Side chains at the interface of a cupin minibinder

The starting design is a 66-residue helical minibinder that lies across loops, strands and short helical segments of a cupin domain protein from Synergistota. All structures here are model-generated, and the effects on binding are predicted from them rather than measured.

Target sequence: MKQSRDKELRNGLLEGQAPEGCEVSPSATPSPEEACTGRMDDLPLLDASALAPGVLKRIVFGPGRFWSDWVMRYFILPPGEKVPAHSHDWEHLAVALQGVGRLVIDGVAEDFSQGRWGHVPAGRPHSFENGGSEPFAFLCIVPTSGDPHAKRAQHRLSRQKSDE

Starting binder: VTMTKSALEHLAALSREQLERLRESLRENIPDEPDQRQMSSYSYHAIEALLDGEDPAQAVRDAERQ

Predicted complex (target, then binder):
């Protein structure tokens, strides 16, 4: 049972500006022991225009945020947009959060609307599509090597450890 | 490849703080591929226009002609 009102008041992580501890991904690694919650929409936006026009991207977990070898990206695709078909040597683990979407794997389209999950093995051509009239939100988990922002964060953290 | 109306409307719904964060992220992560760089450039011009209170669609069209 979630008690969102209590969490909204705890530790000063309320409304607007998150403390640096909650946004620790740029310069510090939070402790694995840190107990916290937050809204995905309050996480820093990262440019993902290389993937699709107008797509919004945030990193929920990854280097500097509780994970080191994996990254969870939170994407919002505008109506009618898609991440075009492509392939690469890492896998995707994906969860549809809101709206109507499609996951096309090897040219076969599957429903990827709210509440569905998908697995794309490494090397398989795939696309994520919003053919609807509303924004489509989904999570996408890849290895750190598969995300340019996560790789940059991991490199920065590795340099900090080496200097210590 | 270009910015669609849907993409521009999605960006236009962002707050000033969110647009400023996207602009900084664009400056920090320039793609190697020419088509990706071109889309990033269109996104940058759209975001700059929004921050300046100008028409983002016109800014992208102007950038396309260059």
């Amino acid at each position: 049972m979630k008690q969102s009102r209590d969490k909204e008041l705890r530790n000063g992580l309320l409304e607007g500006q998150a403390p640096e501890g909650c946004e620790v991904s740029p310069s510090a690694t939070p402790s694995p022991e840190e107990a916290c919650t937050g809204r995905m929409d309050d996480l820093p936006l990262l440019d993902a225009s290389a993937l699709a026009p107008g797509v919004l991207k945030r990193i929920v977990f990854g280097p500097g945020r509780f994970w080191s070898d994996w990254v969870m990206r939170y994407f919002i695709l505008p109506p009618g947009e898609k991440v075009p078909a492509h392939s690469h040597d890492w896998e995707h683990l994906a969860v549809a959060l809101q709206g109507v979407g499609r996951l096309v794997i090897d040219g076969v389209a599957e429903d990827f609307s709210q509440g569905r999950w998908g697995h794309v093995p490494a090397g398989r051509p795939h696309s994520f599509e919003n053919g609807g009239s509303e924004p489509f939100a989904f999570l996408c988990i890849v290895p750190t090597s598969g995300d340019p922002h996560a790789k940059r964060a991991q490199h920065r953290l590795s340099r900090q450890k080496s200097d210590e | 490849v270009t910015m669609t109306k849907s993409a521009l409307e999605h960006l236009a719904a962002l707050s000033r703080e969110q647009l400023e964060r996207l602009r900084e992220s664009l400056r920090e992560n320039i793609p190697d591929e020419p088509d990706q760089r071109q889309m990033s450039s269109y996104s940058y011009h759209a975001i700059e226009a929004l921050l300046d209170g100008e028409d983002p669609a016109q800014a992208v069209r102007d950038a396309e002609r260059q």

The binder's first helix sits by the target's Pro53, Gly54, Leu56 and Pro79. Its second runs along target residues Leu45 to Asp47, and its third meets the target's Ser49, Ala50 and Pro53. Every substitution is made in the binder, on the best design so far, called the baseline.

The binder with Gln36Ala+Ser43Leu is predicted to underperform the baseline by a wide margin. In the third helix, Gln36 rests on the target's Ala50 and Ser43 grazes its Ser49. The mutant has no reliable placement, so neither substitution can be singled out.

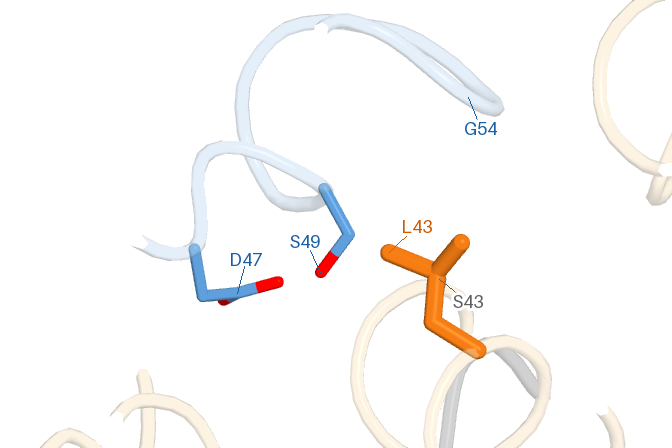
Ser43Leu laid onto the baseline pose by target Asp47, Ser49 and Gly54, with the old side chain gray, the new one orange and target residues blue. Dashes in these pictures mark polar contacts in a single prediction; the text goes by what most predictions agree on, which may be fewer bonds.

Computationally, the binder carrying Ser25Met binds unfavorably compared with the baseline. Methionine still lies against the target's Leu46 and Asp47, but lacks serine's hydrogen bond to the Asp47 backbone, suggesting that the small hydroxyl matters. Binder Arg21 gains a bond to the target's Leu45 backbone, while binder Glu28 loses its backbone bond to target Arg152.

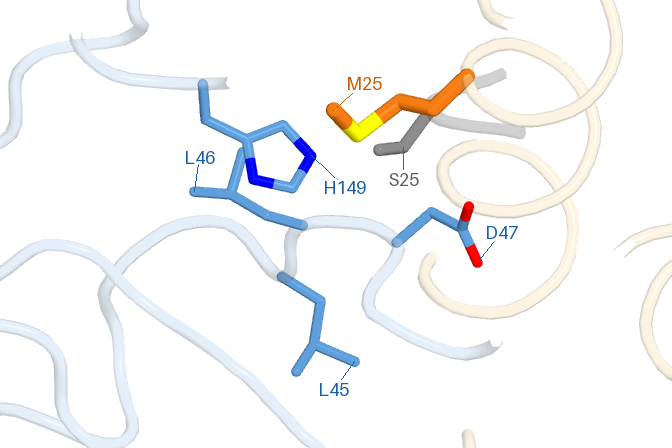
Ser25Met beside target Leu45, Leu46, Asp47 and His149.

On this prediction, Ala7Leu would make binding weaker. Alanine in the first helix sits against the target's Pro53, whereas leucine meets its Pro79 and Pro135 in a different pose. The original spot may have room for little beyond a methyl group.

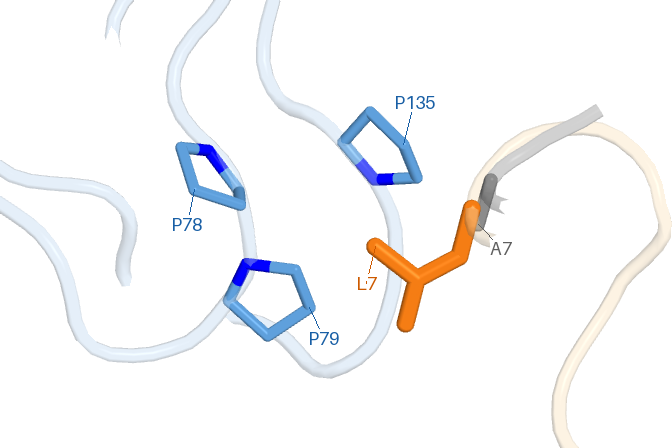
Ala7Leu by target Pro78, Pro79 and Pro135, with the old binder laid onto the new pose.

The predicted outcome of Ser25Phe+Met39Val is a loss of binding. The binder repositions: residue 25 leaves the target's Leu46 and Asp47 for Glu81 and Lys82, and residue 39 leaves its Ser49 and Pro53 for Pro79, Gly132 and Ser133. The missing hydroxyl may again contribute, though valine could too.

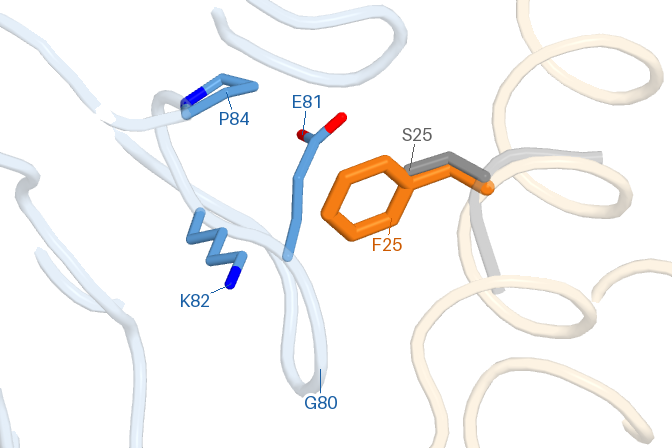
Ser25Phe by target Gly80, Glu81, Lys82 and Pro84, with the old binder laid onto the new pose.

Following Ala7Asn, the target is expected to be bound far worse than by the baseline. No dependable pose emerges. Asparagine, like leucine, is larger than alanine, and it may also put a polar amide against the nonpolar ring of target Pro53.

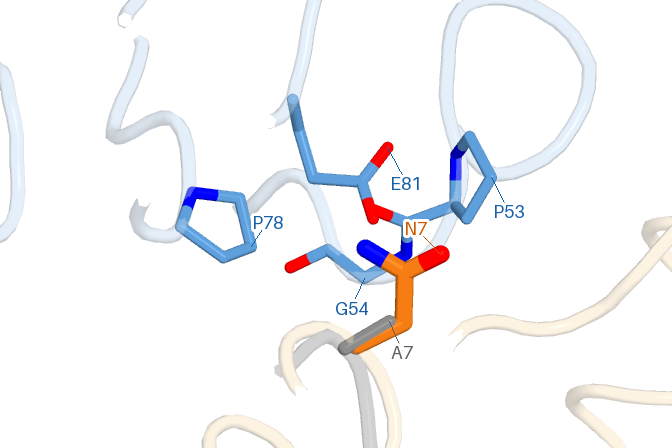
Ala7Asn laid onto the baseline pose near target Pro53, Gly54, Pro78 and Glu81.

Should Pro31Arg be adopted, the target is predicted to be held about equally tightly. This loop proline only brushes the target's Ala50, and arginine finds no lasting partner. Binder Asn29 gains hydrogen bonds to target Asp47 and His149, perhaps offset as binder Leu22 and Met39 lose contact with target Leu45 and Pro53, respectively. The baseline stays.

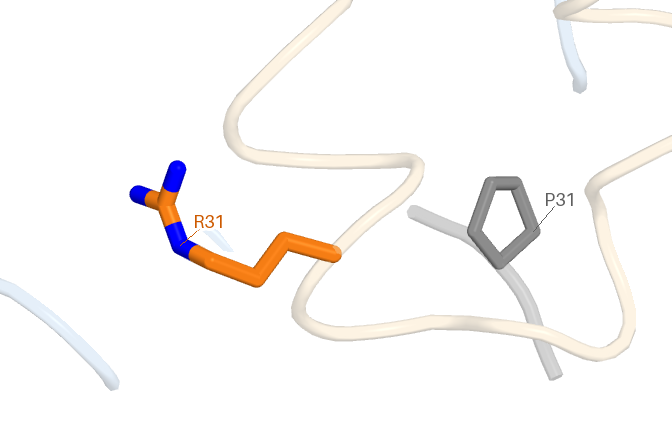
Pro31Arg, with the old binder laid onto the new pose and no target residue close enough to draw.

The binder with Leu22Lys+Ser40Ala falls far short of the baseline in the model, and its placement is uncertain. Leu22, in the second helix, lies against the target's Leu45 and Asp47, while Ser40 hydrogen-bonds to its Ser49. Charging the former or removing the latter's hydroxyl could each be costly.

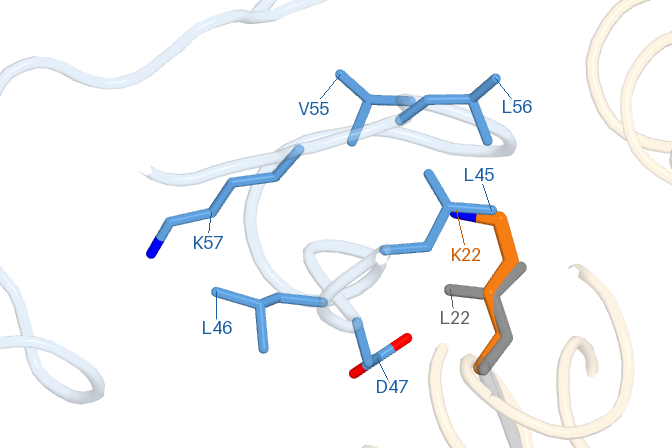
Leu22Lys laid onto the baseline pose near target Leu45, Leu46, Asp47 and Leu56.

Computationally, the binder carrying Leu22Asn binds very unfavorably compared with the baseline, again without a trustworthy pose. This time position 22 changes alone. Together with the lysine mutant, it suggests that the surface around target Leu45 needs a hydrophobic partner, despite the nearby aspartate.

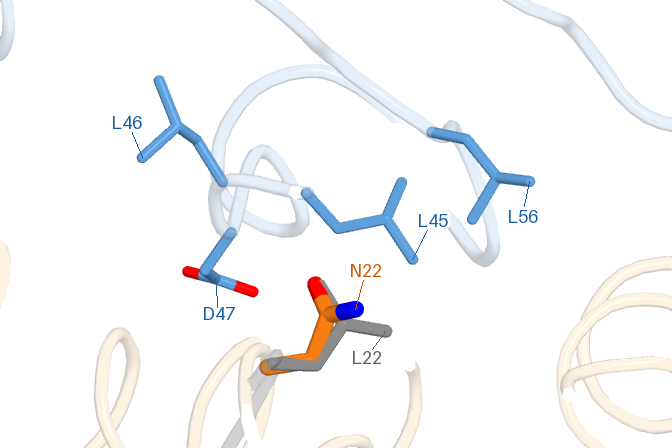
Leu22Asn laid onto the baseline pose near target Leu45, Leu46, Asp47 and Leu56.

On this prediction, Leu14Thr would make binding much weaker. From the loop after the first helix, Leu14 bridges the target's Leu45 and Leu56. The mutant cannot be placed with confidence, and threonine is probably too short and polar to span that greasy patch.

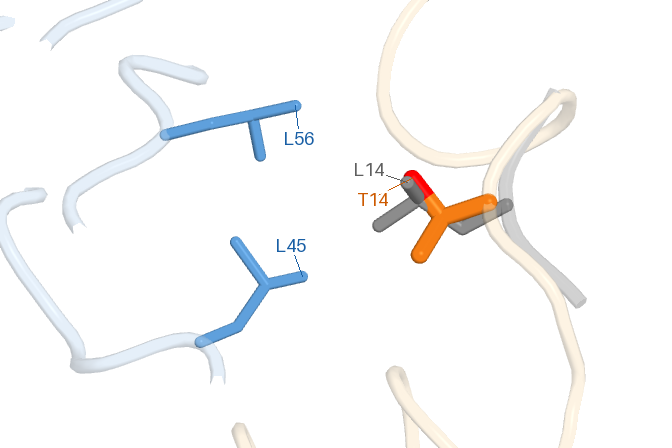
Leu14Thr near target Leu45 and Leu56.

The modelled outcome of Ser6Ile+Asn29His is a loss of binding. Ser6 hydrogen-bonds to the target's Pro79 backbone, while isoleucine keeps no stable contact. Histidine leans on target Arg152, where asparagine had only skimmed Pro148 and His149. Binder Ser43 gains a bond to target Ser49, but binder Thr4 loses target Glu81 as a hydrogen-bond partner and binder His10 loses target Gly54 and Leu56. A loosened first helix is a plausible cause.

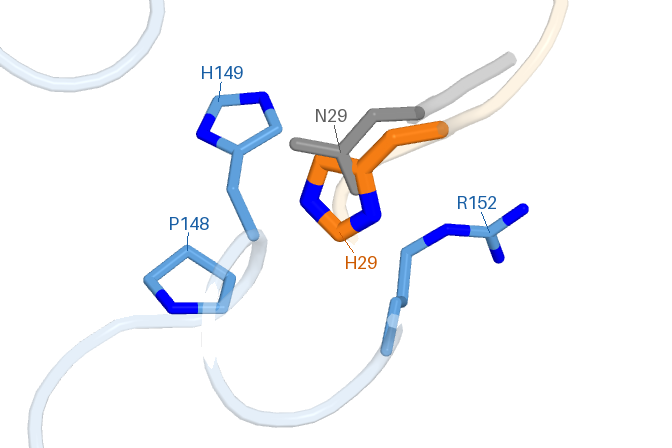
Asn29His beside target Pro148, His149 and Arg152.

Following His10Gln+Arg21Val, the target is predicted to be bound better than by the baseline. Glutamine keeps histidine's hydrogen bond to the target's Gly54 backbone and its packing against Leu56 and Pro78, and now also bonds to the Ile76 backbone. Valine only grazes target Leu45, where arginine had rested. Binder Ser6 also settles against target Pro79, and binder Asn29 bonds to target Arg152. The flexible amide may suit these backbone groups, but the substitutions are not tested separately. Both enter the baseline.

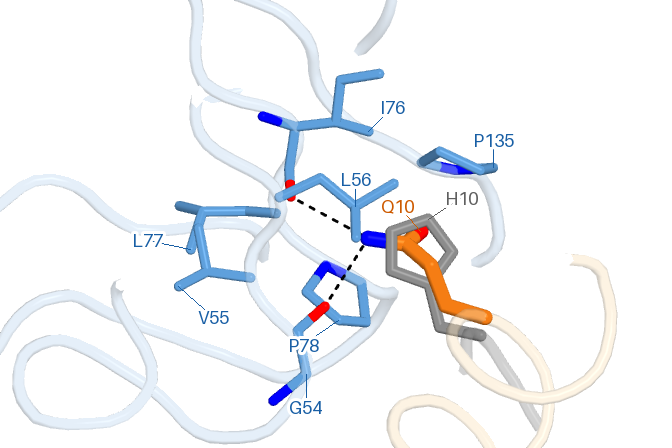
His10Gln among target Gly54, Leu56, Ile76 and Pro78.

Should Met3Ile be adopted, the target is expected to be held more weakly. Both side chains touch the target's Pro53 from the binder's N-terminal loop, so the contacts do not explain the drop.

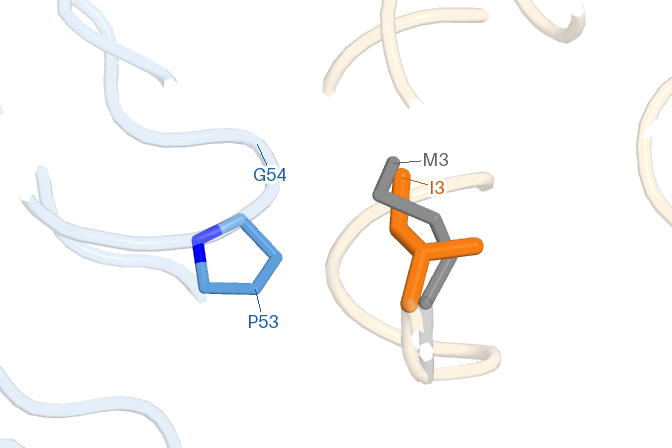
Met3Ile beside target Pro53 and Gly54.

The binder with Ser6Gln is predicted to underperform the baseline. Glutamine still touches the target's Pro79 but loses the hydrogen bond to its backbone. As isoleucine also lacked that bond, the site seems to want a donor with serine's short reach.

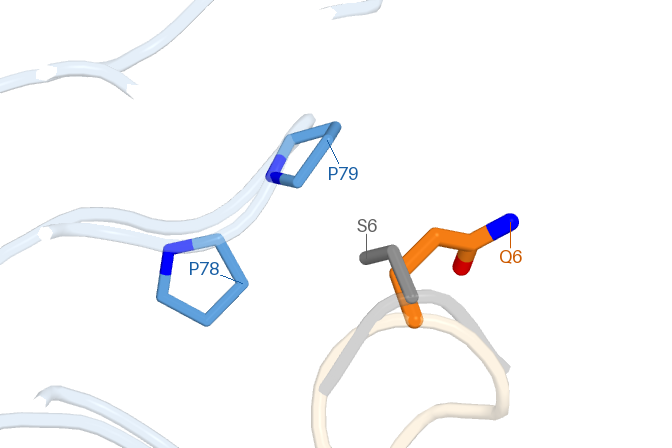
Ser6Gln beside target Pro78 and Pro79.

Computationally, the binder carrying Met39His binds far less favorably than the baseline. Histidine keeps methionine's contact with the target's Pro53, and adds packing and a backbone hydrogen bond at Ala50. Binder Ser43 also bonds to target Ser49. However, binder Ser6 loses its bond to target Pro79, and binder Ala7 and Leu22 slip off target Pro53 and Leu46, respectively. Methionine's long, flexible chain may let the other helices seat properly.

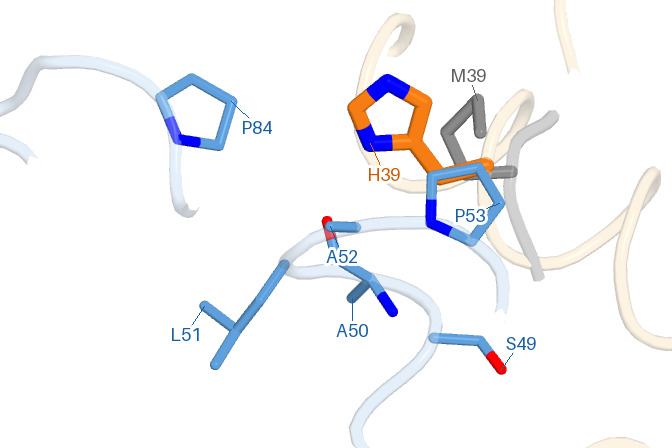
Met39His near target Ser49, Ala50 and Pro53.

On this prediction, Leu26Ile would make binding stronger. Either residue lies against the target's Asp47 from the second helix. The contacts offer no explanation, though the earlier branch in isoleucine might fit more snugly. Ile26 joins the baseline.

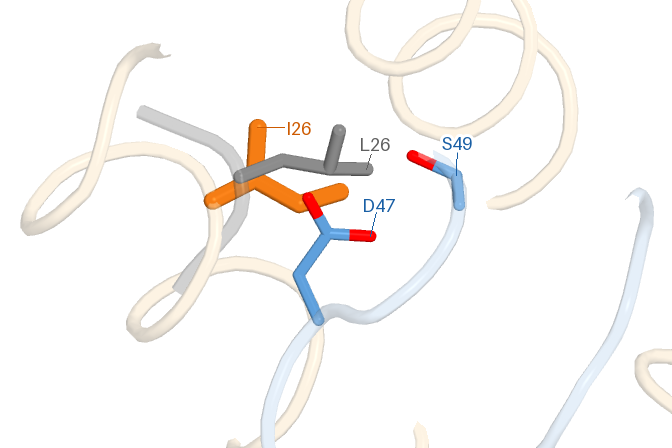
Leu26Ile beside target Asp47 and Ser49.

The predicted outcome of Gln10Gly+Glu28Arg is a large loss of binding. Glycine gives up glutamine's bonds to target Gly54 and Ile76 and its packing on Leu56 and Pro78, and binder Ser6 no longer packs against target Pro79. Residue 28, whose backbone had bonded to target Arg152, now brings a positive charge near target Arg156. The emptied site and the repulsion could both contribute.

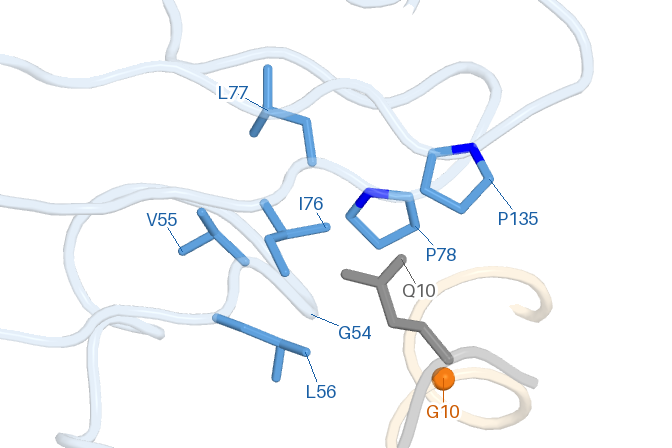
Gln10Gly among target Gly54, Leu56, Ile76 and Pro78.

Following Leu11Phe, the target is expected to be bound better than by the baseline. Leucine in the first helix hardly reaches the target's Leu56, whereas the aromatic ring covers both Gly54 and Leu56, probably filling spare room. Binder Ser43 also bonds to target Ser49, although that bond appears in weaker mutants too. Phe11 is carried forward.

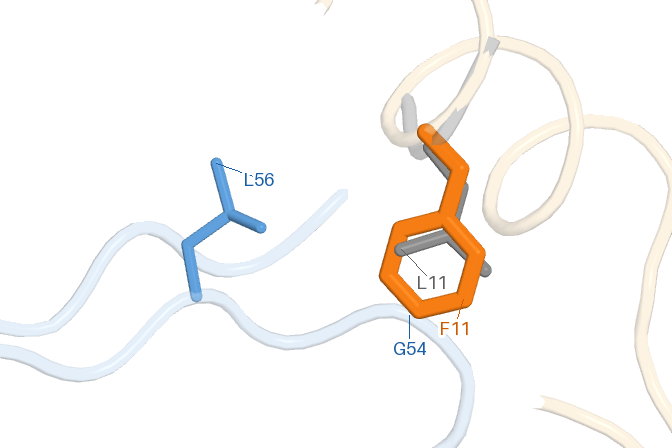
Leu11Phe beside target Gly54 and Leu56.

The best design overall combines His10Gln+Leu11Phe+Arg21Val+Leu26Ile. It has a confidently modelled interface and is predicted to bind far better than the start.

Final binder: VTMTKSALEQFAALSREQLEVLRESIRENIPDEPDQRQMSSYSYHAIEALLDGEDPAQAVRDAERQ

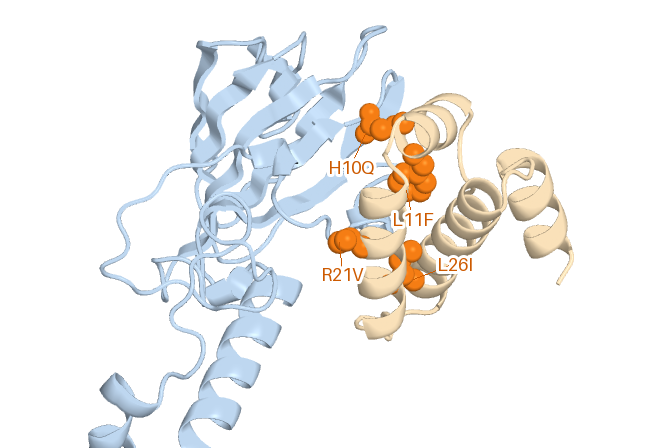
The final complex, with the target pale blue, the binder pale orange and the side chains that differ from the start as orange spheres.

For this target, the predictions favor hydrophobic cover for its Leu45 and Leu56, supplied by binder Phe11, Leu14 and Leu22, with Ile26 alongside target Asp47. Around the target's Pro53, they favor a small Ala7 and flexible methionines at binder positions 3 and 39. The target's exposed backbone appears to want well-placed polar partners: binder Ser6 for Pro79, Ser25 for Asp47, and Gln10 for Gly54 and Ile76, though Gln10 is only tested together with Val21.

The predictions argue against polar residues at binder positions 14 and 22, larger ones at 6, 7 and 25, and histidine at 39. Less certainly, they discourage glycine at 10 and a positive charge at 28, near the target's arginines.